Designing an antibody Fv against ribonuclease VapC

The target is VapC, the ribonuclease toxin of a bacterial toxin–antitoxin pair.

Target sequence: MTRVCLDTSAYSNYRRGQPAVVDEIDRADWIGVPCVVLGEIWAGFMAGRRAERNVAELEEFLVDPVVEVLPIDREVARIYGEIVTDLRHKGRRLPTNDIWIAAAAARAGASVLTFDAHFLEVDRVGAHVLAP

Starting Fv: VH: QVQLVQSGGGLVKPGGSLRLSCAASGFRIGRQRVSWIRQAPGKGLEWVSDIRGIRGIIEYADFVKGRLTISRDNVKNSMYLHMNSLRVEDTAVYYCARFHGVANVWGQGTLVTVSA VL: EIVMTQSPGTLSLSPGETATLSCRASQMLDDDYLAWYQQRRGQAPRLLIYGASDRSTDTPDRFRGSGSGTDFILTISRLEPEDFAVYYCQYDDGGAITFGQGTKLEIK

Folding the sequences together gives this model.
Amino acid sequence: MTRVCLDTSAYSNYRRGQPAVVDEIDRADWIGVPCVVLGEIWAGFMAGRRAERNVAELEEFLVDPVVEVLPIDREVARIYGEIVTDLRHKGRRLPTNDIWIAAAAARAGASVLTFDAHFLEVDRVGAHVLAP
Amino acid sequence: QVQLVQSGGGLVKPGGSLRLSCAASGFRIGRQRVSWIRQAPGKGLEWVSDIRGIRGIIEYADFVKGRLTISRDNVKNSMYLHMNSLRVEDTAVYYCARFHGVANVWGQGTLVTVSA
Amino acid sequence: EIVMTQSPGTLSLSPGETATLSCRASQMLDDDYLAWYQQRRGQAPRLLIYGASDRSTDTPDRFRGSGSGTDFILTISRLEPEDFAVYYCQYDDGGAITFGQGTKLEIK
């Protein structure tokens, strides 16, 4: 049973038709979308030229029964703190939103599907890093 | 393996009707955007219609209105193009394709010939 | 309505040469949704380039997509015999799909 959480790059490349991420998303039995990823996706739409169409496309994606929006709750926040502490011990830094994405994925028992190798620094969660 | 397999073409007289079929394997057609694209002999590619997502949102090219209709059967994992009131200019190879920003899976094509 | 105009209509070259194929849009596009396809005689089209410049799986390095906005270029370096085919640009505006009319690359 394949359970993946998307980061923003995974969703964006899915819509662009990048072959590897299309195959991964099409094979997944469950897809998590952290709420911080939705925020970043929305911000990207405002910078583009087909915002209304992009919003409609996202809404269609989110109504798929295999797709679940992942909120930040107390348990995600606790996992966030654990990840921050672990990264400090390792002398590593990640962007704040990437830590929240990893925490949401860990809470959901899913790996992070991404093009960003720095998710491999997070021991608490698996990452499937795709080659561009 | 991801695949689209087509059937249902043939020769038909003007004014006639035909149903084209496109069977998907290796992915769930009810979750995807799938399109009909046609190509008249010696001509370029022309988008006809698509159906997409769980809700089955349908779009048609402007030239199609009322004569060609798309439908989908998620149990059979198949898409159809229902063709009515056919004209000679509808003669083409009809492709189905899975679409994610791009058409990354294509059927083999089905020839529809409309002639007296 | 977006119109995609490809030029030239036919390009005659020899193997080993470099082909430059143009696609012009009637309005500014979002480059993320611009694609190029190859169609060999008797076959279905095949995706070459997505996102204006990214090569699809199994697209040889000699194929390069470039350009932005309204003007897009497909460059094919060191032409191989199998590259003589018809090439289409395509745009997805989120509702409708538009193809250019095609450029036929034929052997001189």
């Amino acid at each position: 049973m394949t359970r993946v959480c998307l980061d923003t790059s995974a969703y964006s490349n899915y819509r662009r038709g990048q072959p590897a991420v299309v195959d991964e998303i099409d094979r997944a039995d469950w897809i998590g979308v952290p709420c911080v990823v939705l925020g970043e996706i929305w911000a990207g739409f405002m910078a583009g030229r087909r915002a209304e169409r992009n919003v409609a496309e996202l809404e269609e994606f989110l109504v798929d029964p295999v797709v679940e929006v992942l909120p930040i709750d107390r348990e995600v926040a606790r996992i966030y703190g654990e990840i921050v502490t672990d990264l400090r011990h390792k002398g590593r830094r990640l962007p704040t939103n990437d830590i929240w994405i990893a925490a949401a994925a860990a809470r959901a028992g899913a790996s992070v599907l991404t093009f960003d190798a720095h998710f491999l620094e997070v021991d608490r969660v698996g990452a499937h890093v795709l080659a561009p | 393996q991801v695949q689209l397999v087509q059937s249902g073409g043939g020769l038909v007289k003007p004014g006639g009707s035909l149903r084209l079929s496109c069977a998907a394997s290796g992915f769930r057609i009810g979750r995807q955007r799938v399109s009909w694209i046609r190509q008249a002999p010696g001509k370029g590619l022309e988008w006809v219609s698509d159906i997409r997502g769980i809700r089955g949102i349908i779009e048609y090219a402007d030239f199609v209105k009322g004569r060609l209709t798309i439908s989908r059967d998620n149990v059979k994992n198949s898409m159809y193009l229902h063709m009515n009131s056919l004209r000679v200019e509808d003669t083409a190879v009809y492709y189905c394709a899975r679409f994610h920003g791009v058409a990354n899976v294509w059927g083999q094509g089905t020839l529809v010939t409309v002639s007296a | 309505e977006i119109v995609m105009t490809q030029s030239p209509g036919t390009l005659s070259l020899s193997p080993g040469e470099t082909a430059t194929l143009s696609c012009r849009a009637s309005q500014m596009l979002d480059d993320d949704y611009l694609a190029w396809y190859q169609q060999r005689r008797g076959q279905a089209p095949r995706l070459l380039i997505y996102g204006a410049s990214d090569r699809s799986t199994d697209t040889p390095d000699r194929f390069r997509g470039s350009g932005s906005g309204t003007d897009f270029i497909l460059t094919i370096s060191r032409l191989e015999p199998e590259d003589f085919a018809v090439y289409y640009c395509q745009y997805d505006d989120g509702g409708a799909i538009t193809f250019g009319q095609g450029t036929k690359l034929e052997i001189k």

The site combines two stretches of the target, each largely helical with adjoining loops. One runs from Y14 to D29 and the other from R50 to V66, and both mix arginines, acids and nonpolar residues.

Binder residues are marked VH or VL, and numbering runs sequentially along each chain rather than following an antibody scheme. All structures and outcomes here come from computation, not measurement. Each mutant is made from the best design so far and compared with it.

Problem 1. What happens to binding in the VL G51→D mutant?

Solution. Predicted binding falls sharply. In CDR-L2, glycine only grazes target R16. Aspartate forms a salt bridge with it, but VL D32 loses its own bridge and packing there. With VL D32 and D54 already serving that arginine, another acid may simply compete. The starting design stays.

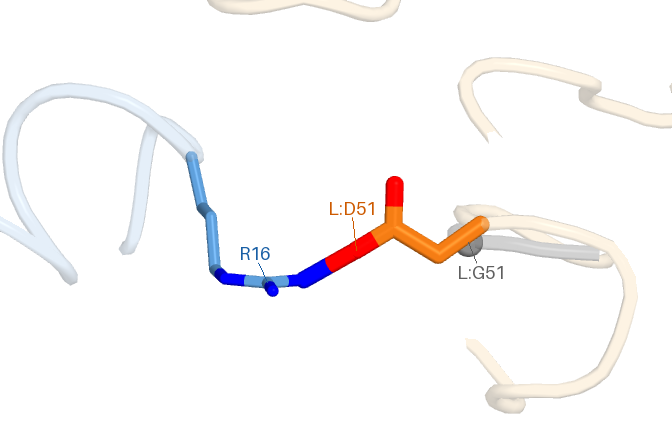
VL G51→D near target R16, with the old binder laid onto the new pose, the old side chain gray, the new one orange and target residues blue. In every panel, a dashed line is a polar contact in that particular model; the description keeps to bonds found in a majority of the models.

Problem 2. Would you expect VH R31→Y to loosen the binder's hold on the target?

Solution. Yes, the predicted hold is far looser. This CDR-H1 arginine forms a salt bridge with target D64, which neutral tyrosine cannot replace. The mutant yields no reliable bound structure, so its contacts are unknown, but the charge pair is plausibly an anchor. Arginine is kept.

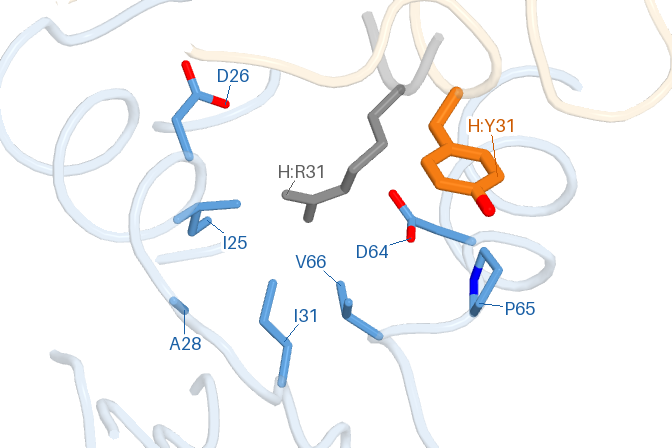
VH R31→Y with target I25, D26, A28, I31 and D64 to V66.

Problem 3. Does VL G94→R weaken or strengthen binding?

Solution. It is predicted to weaken it. In CDR-L3, glycine lightly brushes target R50 and R53. Arginine packs against target R53, putting like charges together, and VH E59 loses its bridge to that residue. Meanwhile VH R52 replaces VH R55 as the partner of target E60. Repulsion may outweigh the added packing, and the mutation is dropped.

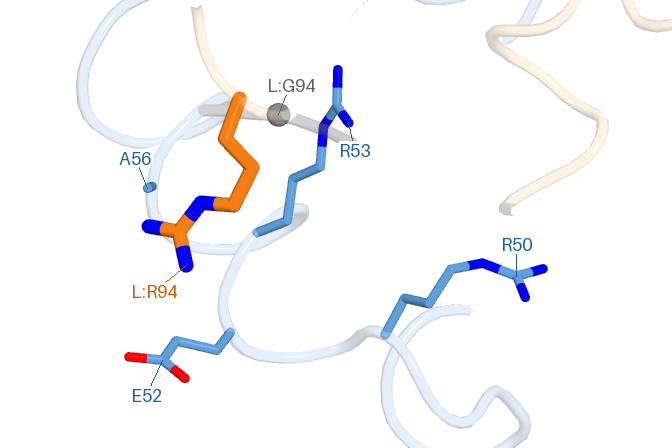
VL G94→R with target R50, E52, R53 and A56.

Problem 4. How does binding respond to VH Q32→K?

Solution. It likely goes down. The CDR-H1 hydrogen bond to target D26 becomes a salt bridge, but VH R55 stops packing on target E60 and VH E59 loses its bridge to target R53. Target D26 already pairs with VH R98, so a second positive charge may add too little to cover these shifts. Glutamine stays.

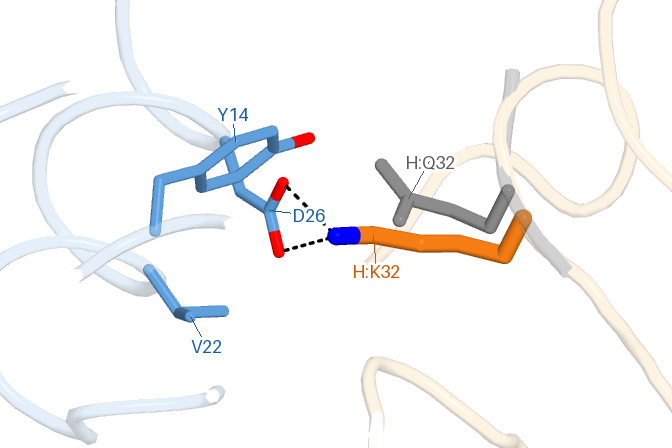
VH Q32→K with target Y14, V22 and D26.

Problem 5. Should VH V102→M loosen the hold?

Solution. No, it is predicted to tighten it. In CDR-H3, valine rests against target G17. With methionine, this position makes a backbone-to-backbone hydrogen bond with target R16, and VH A103 takes over the bond to target G17 from VH H100, which now bonds to the backbone of target Y14. A longer side chain, unbranched near the backbone, may let the loop settle better, despite a lost bridge between VH E59 and target R53. This becomes the best design so far.

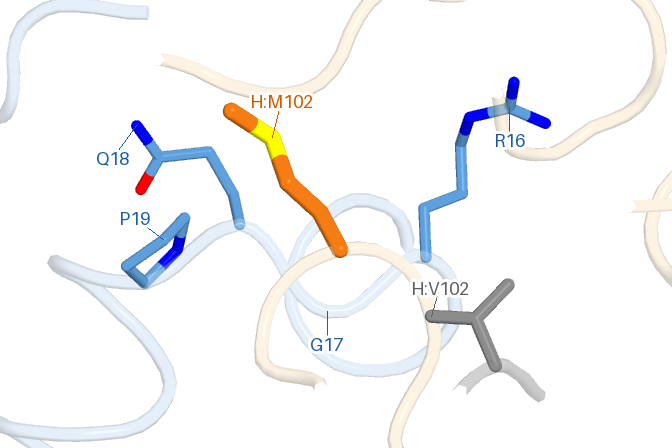
VH V102→M with target R16 to P19, the old binder laid onto the new pose.

Problem 6. Does VH M102→S weaken or strengthen binding?

Solution. It weakens it in the prediction. Serine keeps no stable contact: the backbone bond to target R16 goes, and VH A103 lets go of target G17 and V22. Serine has the same backbone groups as methionine, so side-chain length probably helps position them. Methionine is retained.

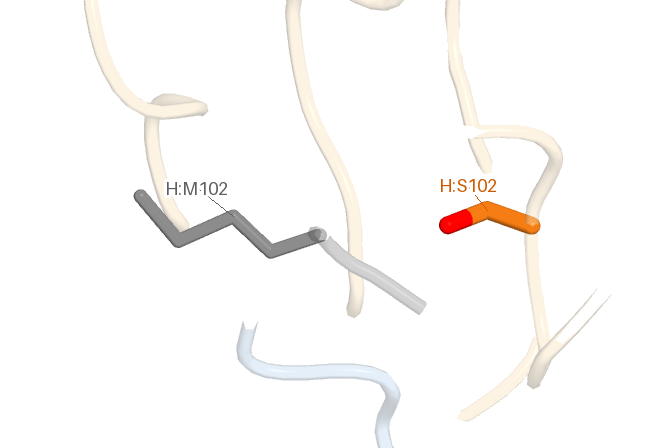
VH M102→S, the old binder laid onto the new pose, with no target residue close enough to draw.

Problem 7. What happens to binding in the VL G94→F mutant?

Solution. It likely goes up. Where glycine just skims target R53, phenylalanine packs against target R53, A56 and E57. VH R52 also gains a salt bridge with target E60 as VH R55 loses one. Unlike the arginine tried here, a neutral ring can cover this helix face without repelling target R53, which may explain the difference. The mutation is carried forward.

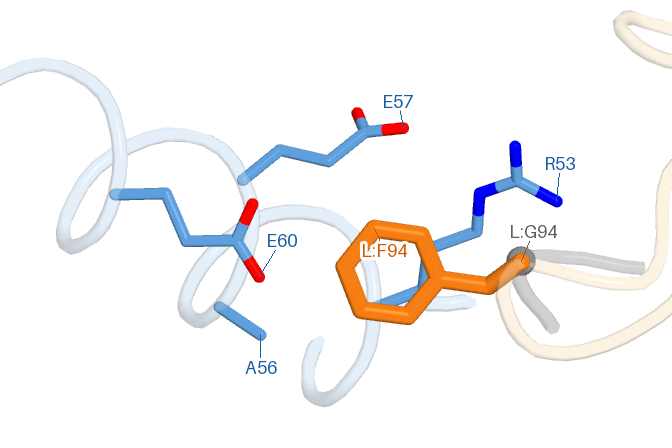
VL G94→F with target R53, A56, E57 and E60.

Problem 8. Would you expect VH G101→I to loosen the hold?

Solution. Yes, the modelled hold loosens. This CDR-H3 glycine makes only glancing contact with target R16 and G17. Isoleucine packs on target R16 and bonds to its backbone, but VH H100 loses its grip on target Y14 and VH A103 loses its bond to target G17. The loop may need glycine's small size or flexibility to seat its neighbours. Glycine stays.

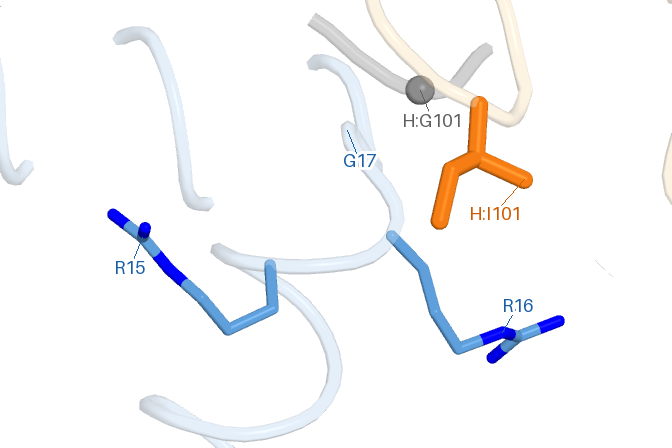
VH G101→I with target R15, R16 and G17.

Problem 9. Does VH G53→P weaken or strengthen binding?

Solution. It is predicted to strengthen it. This CDR-H2 glycine has no lasting contact, whereas proline packs against target E60, a contact VH I57 gives up. VH I54 shifts from target P65 to V63, and VH R31 gains a hydrogen bond to the backbone of target A28. Proline may stiffen the loop in a shape that fits. This is now the best design so far.

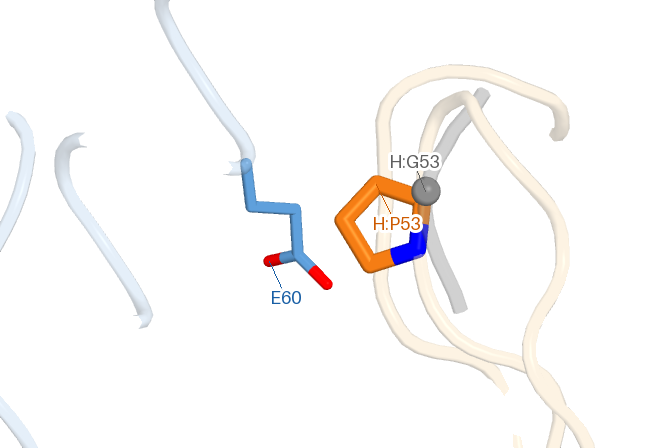
VH G53→P with target E60.

Problem 10. What does VH H100→W do to binding?

Solution. Predicted binding drops steeply. Tryptophan keeps histidine's packing on target Y14 and V22 and adds G17, but lacks its hydrogen bond to the Y14 backbone. VH M102 loses its bond to target R16 and its packing on P19, and VH A103 stops packing on target G17. The large ring probably pushes the rest of CDR-H3 away. Histidine stays.

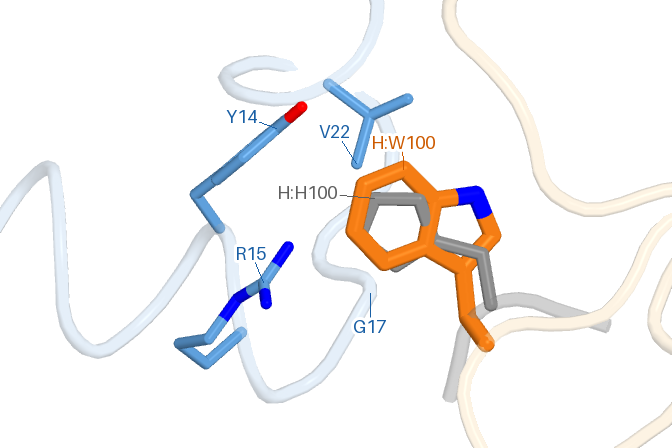
VH H100→W with target Y14, R15, G17 and V22.

Problem 11. Would VL D30→H loosen the hold?

Solution. No, the predicted hold is about the same. Both side chains at this CDR-L1 position pack against target R50, and nothing shifts elsewhere. The contact seems not to depend on a negative charge. The mutation is not adopted.

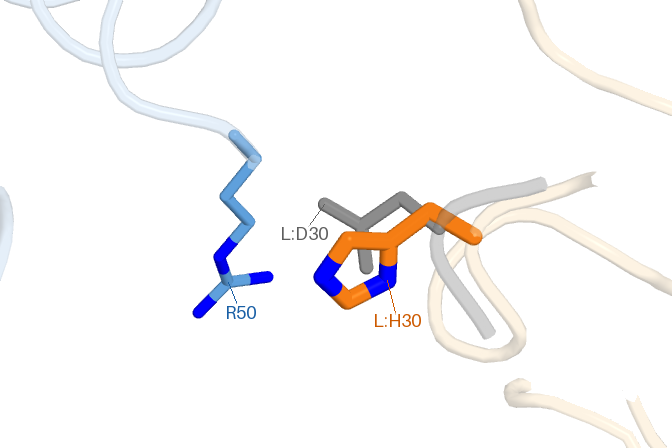
VL D30→H with target R50.

Problem 12. Does VH H100→I weaken or strengthen binding?

Solution. Neither; predicted binding is about steady. Isoleucine gives up the hydrogen bond to the target Y14 backbone but still packs on target Y14 and V22, leaving neighbouring contacts intact. Tryptophan lacks that bond too, so size and fit appear to matter more than the bond. Histidine is retained.

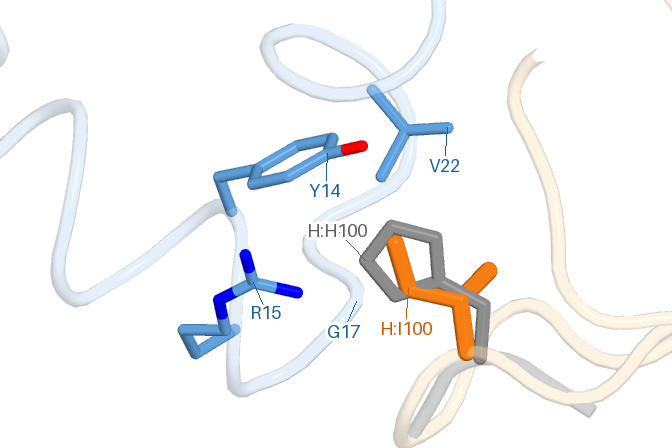
VH H100→I with target Y14, R15, G17 and V22.

Problem 13. What happens to binding in the VH R55→T mutant?

Solution. It likely stays put. This CDR-H2 arginine packs on target V63, while threonine only grazes target E60 and V63. VH A103 regains packing on target V22. With VH R52 now supplying the bridge to target E60, the charge at VH 55 seems dispensable. The best design so far is unchanged.

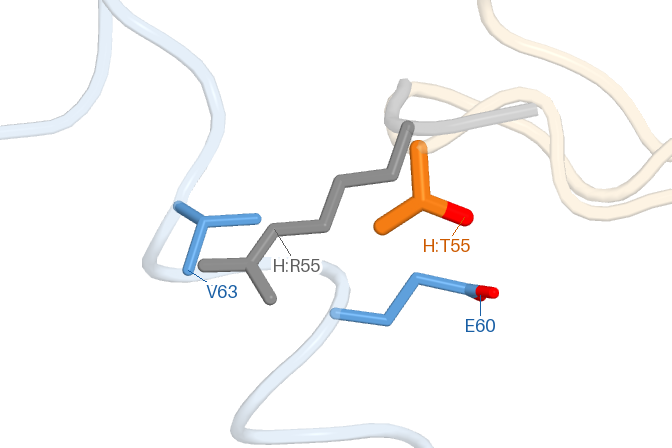
VH R55→T with target E60 and V63.

Problem 14. Would you expect VL D92→R to loosen the hold?

Solution. Yes, it is predicted to loosen. This CDR-L3 residue holds target R53 through a salt bridge and a backbone hydrogen bond. Arginine makes no settled contact, plausibly because like charges repel. VL D30 picks up a bridge to target R53, apparently without making up the loss. Aspartate stays.

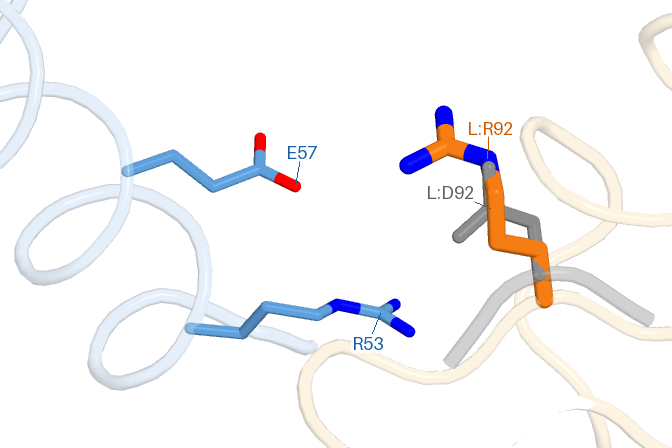
VL D92→R with target R53 and E57.

Problem 15. Does VH R52→F weaken or strengthen binding?

Solution. It weakens the modelled binding. This CDR-H2 arginine both packs against target E60 and pairs with its charge. Phenylalanine finds no consistent contact, and VH P53 also comes off that glutamate. VH R55 takes over the bridge, so the lost packing may be the larger cost. Arginine is kept.

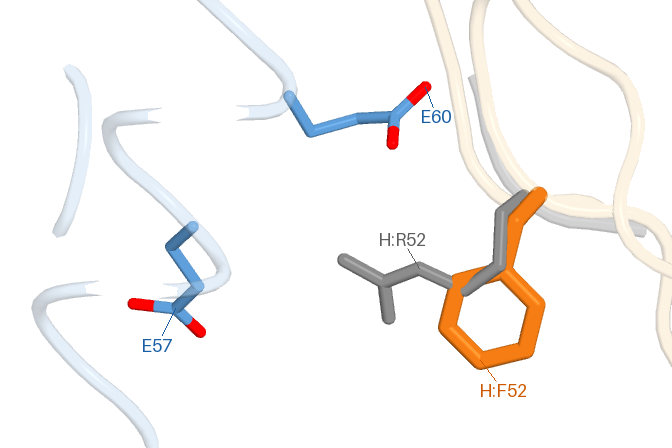
VH R52→F with target E57 and E60.

Problem 16. How does binding respond to VL L29→I?

Solution. It likely changes little. In CDR-L1, leucine hardly reaches target R50, and isoleucine has no persistent contact. A few VH contacts shift, with no clear net effect. That suits a conservative swap at the interface edge, and leucine stays.

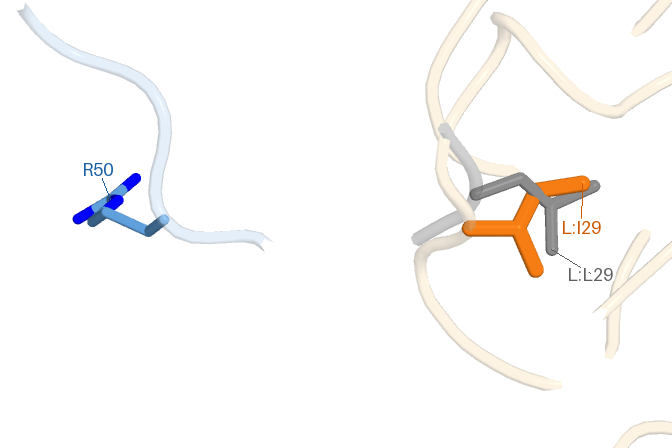
VL L29→I with target R50.

Problem 17. Should VH M102→Q loosen the hold?

Solution. No, the predicted hold is essentially unchanged. Glutamine reproduces the backbone bond to target R16 and the packing that methionine now makes on target G17, Q18 and P19. Since valine and serine both trail methionine, reach seems more important here than hydrophobicity. Methionine is retained.

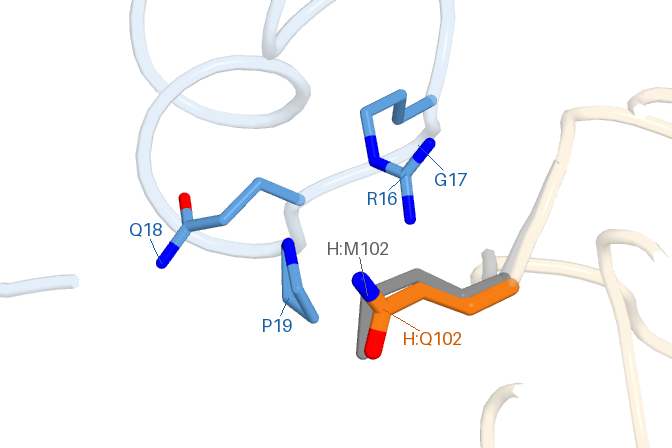
VH M102→Q with target R16 to P19.

The best design overall carries VH G53→P, VH V102→M and VL G94→F. Its predicted binding is far better than the starting design's, and its interface is modelled with confidence.

Final Fv: VH: QVQLVQSGGGLVKPGGSLRLSCAASGFRIGRQRVSWIRQAPGKGLEWVSDIRPIRGIIEYADFVKGRLTISRDNVKNSMYLHMNSLRVEDTAVYYCARFHGMANVWGQGTLVTVSA VL: EIVMTQSPGTLSLSPGETATLSCRASQMLDDDYLAWYQQRRGQAPRLLIYGASDRSTDTPDRFRGSGSGTDFILTISRLEPEDFAVYYCQYDDFGAITFGQGTKLEIK

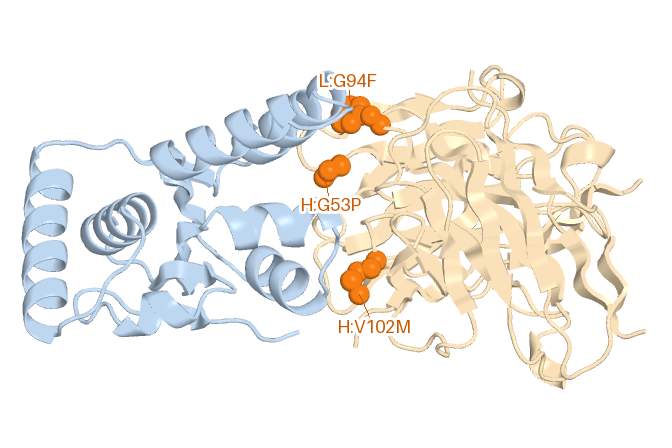
The whole final complex, with the target pale blue, the binder pale orange and side chains that differ from the start as orange spheres.

The predictions favor a CDR-H3 that lies closely along target Y14 to V22, pairing backbone with backbone at target R16 and G17. That fit is best served by a medium-sized histidine or isoleucine at VH 100, glycine at VH 101, and a long, flexible methionine or glutamine at VH 102.

On the target's acidic side, they favor arginine at VH 31, which bridges target D64 and bonds to the backbone of target I25, D26 and A28. They also favor arginine at VH 52 and proline at VH 53, both against target E60. Around target R53, they favor an acid at VL 92 and a neutral aromatic ring at VL 94. VL 29, VL 30 and VH 55 tolerate the substitutions tried.

The predictions argue against placing arginine beside target R53, swapping the arginines at VH 31 or 52 for aromatics, crowding VH 100 or 101, and shortening VH 102. They also discourage extra charges at VL 51 and VH 32, where the target residue already has a partner and a new salt bridge comes with losses elsewhere.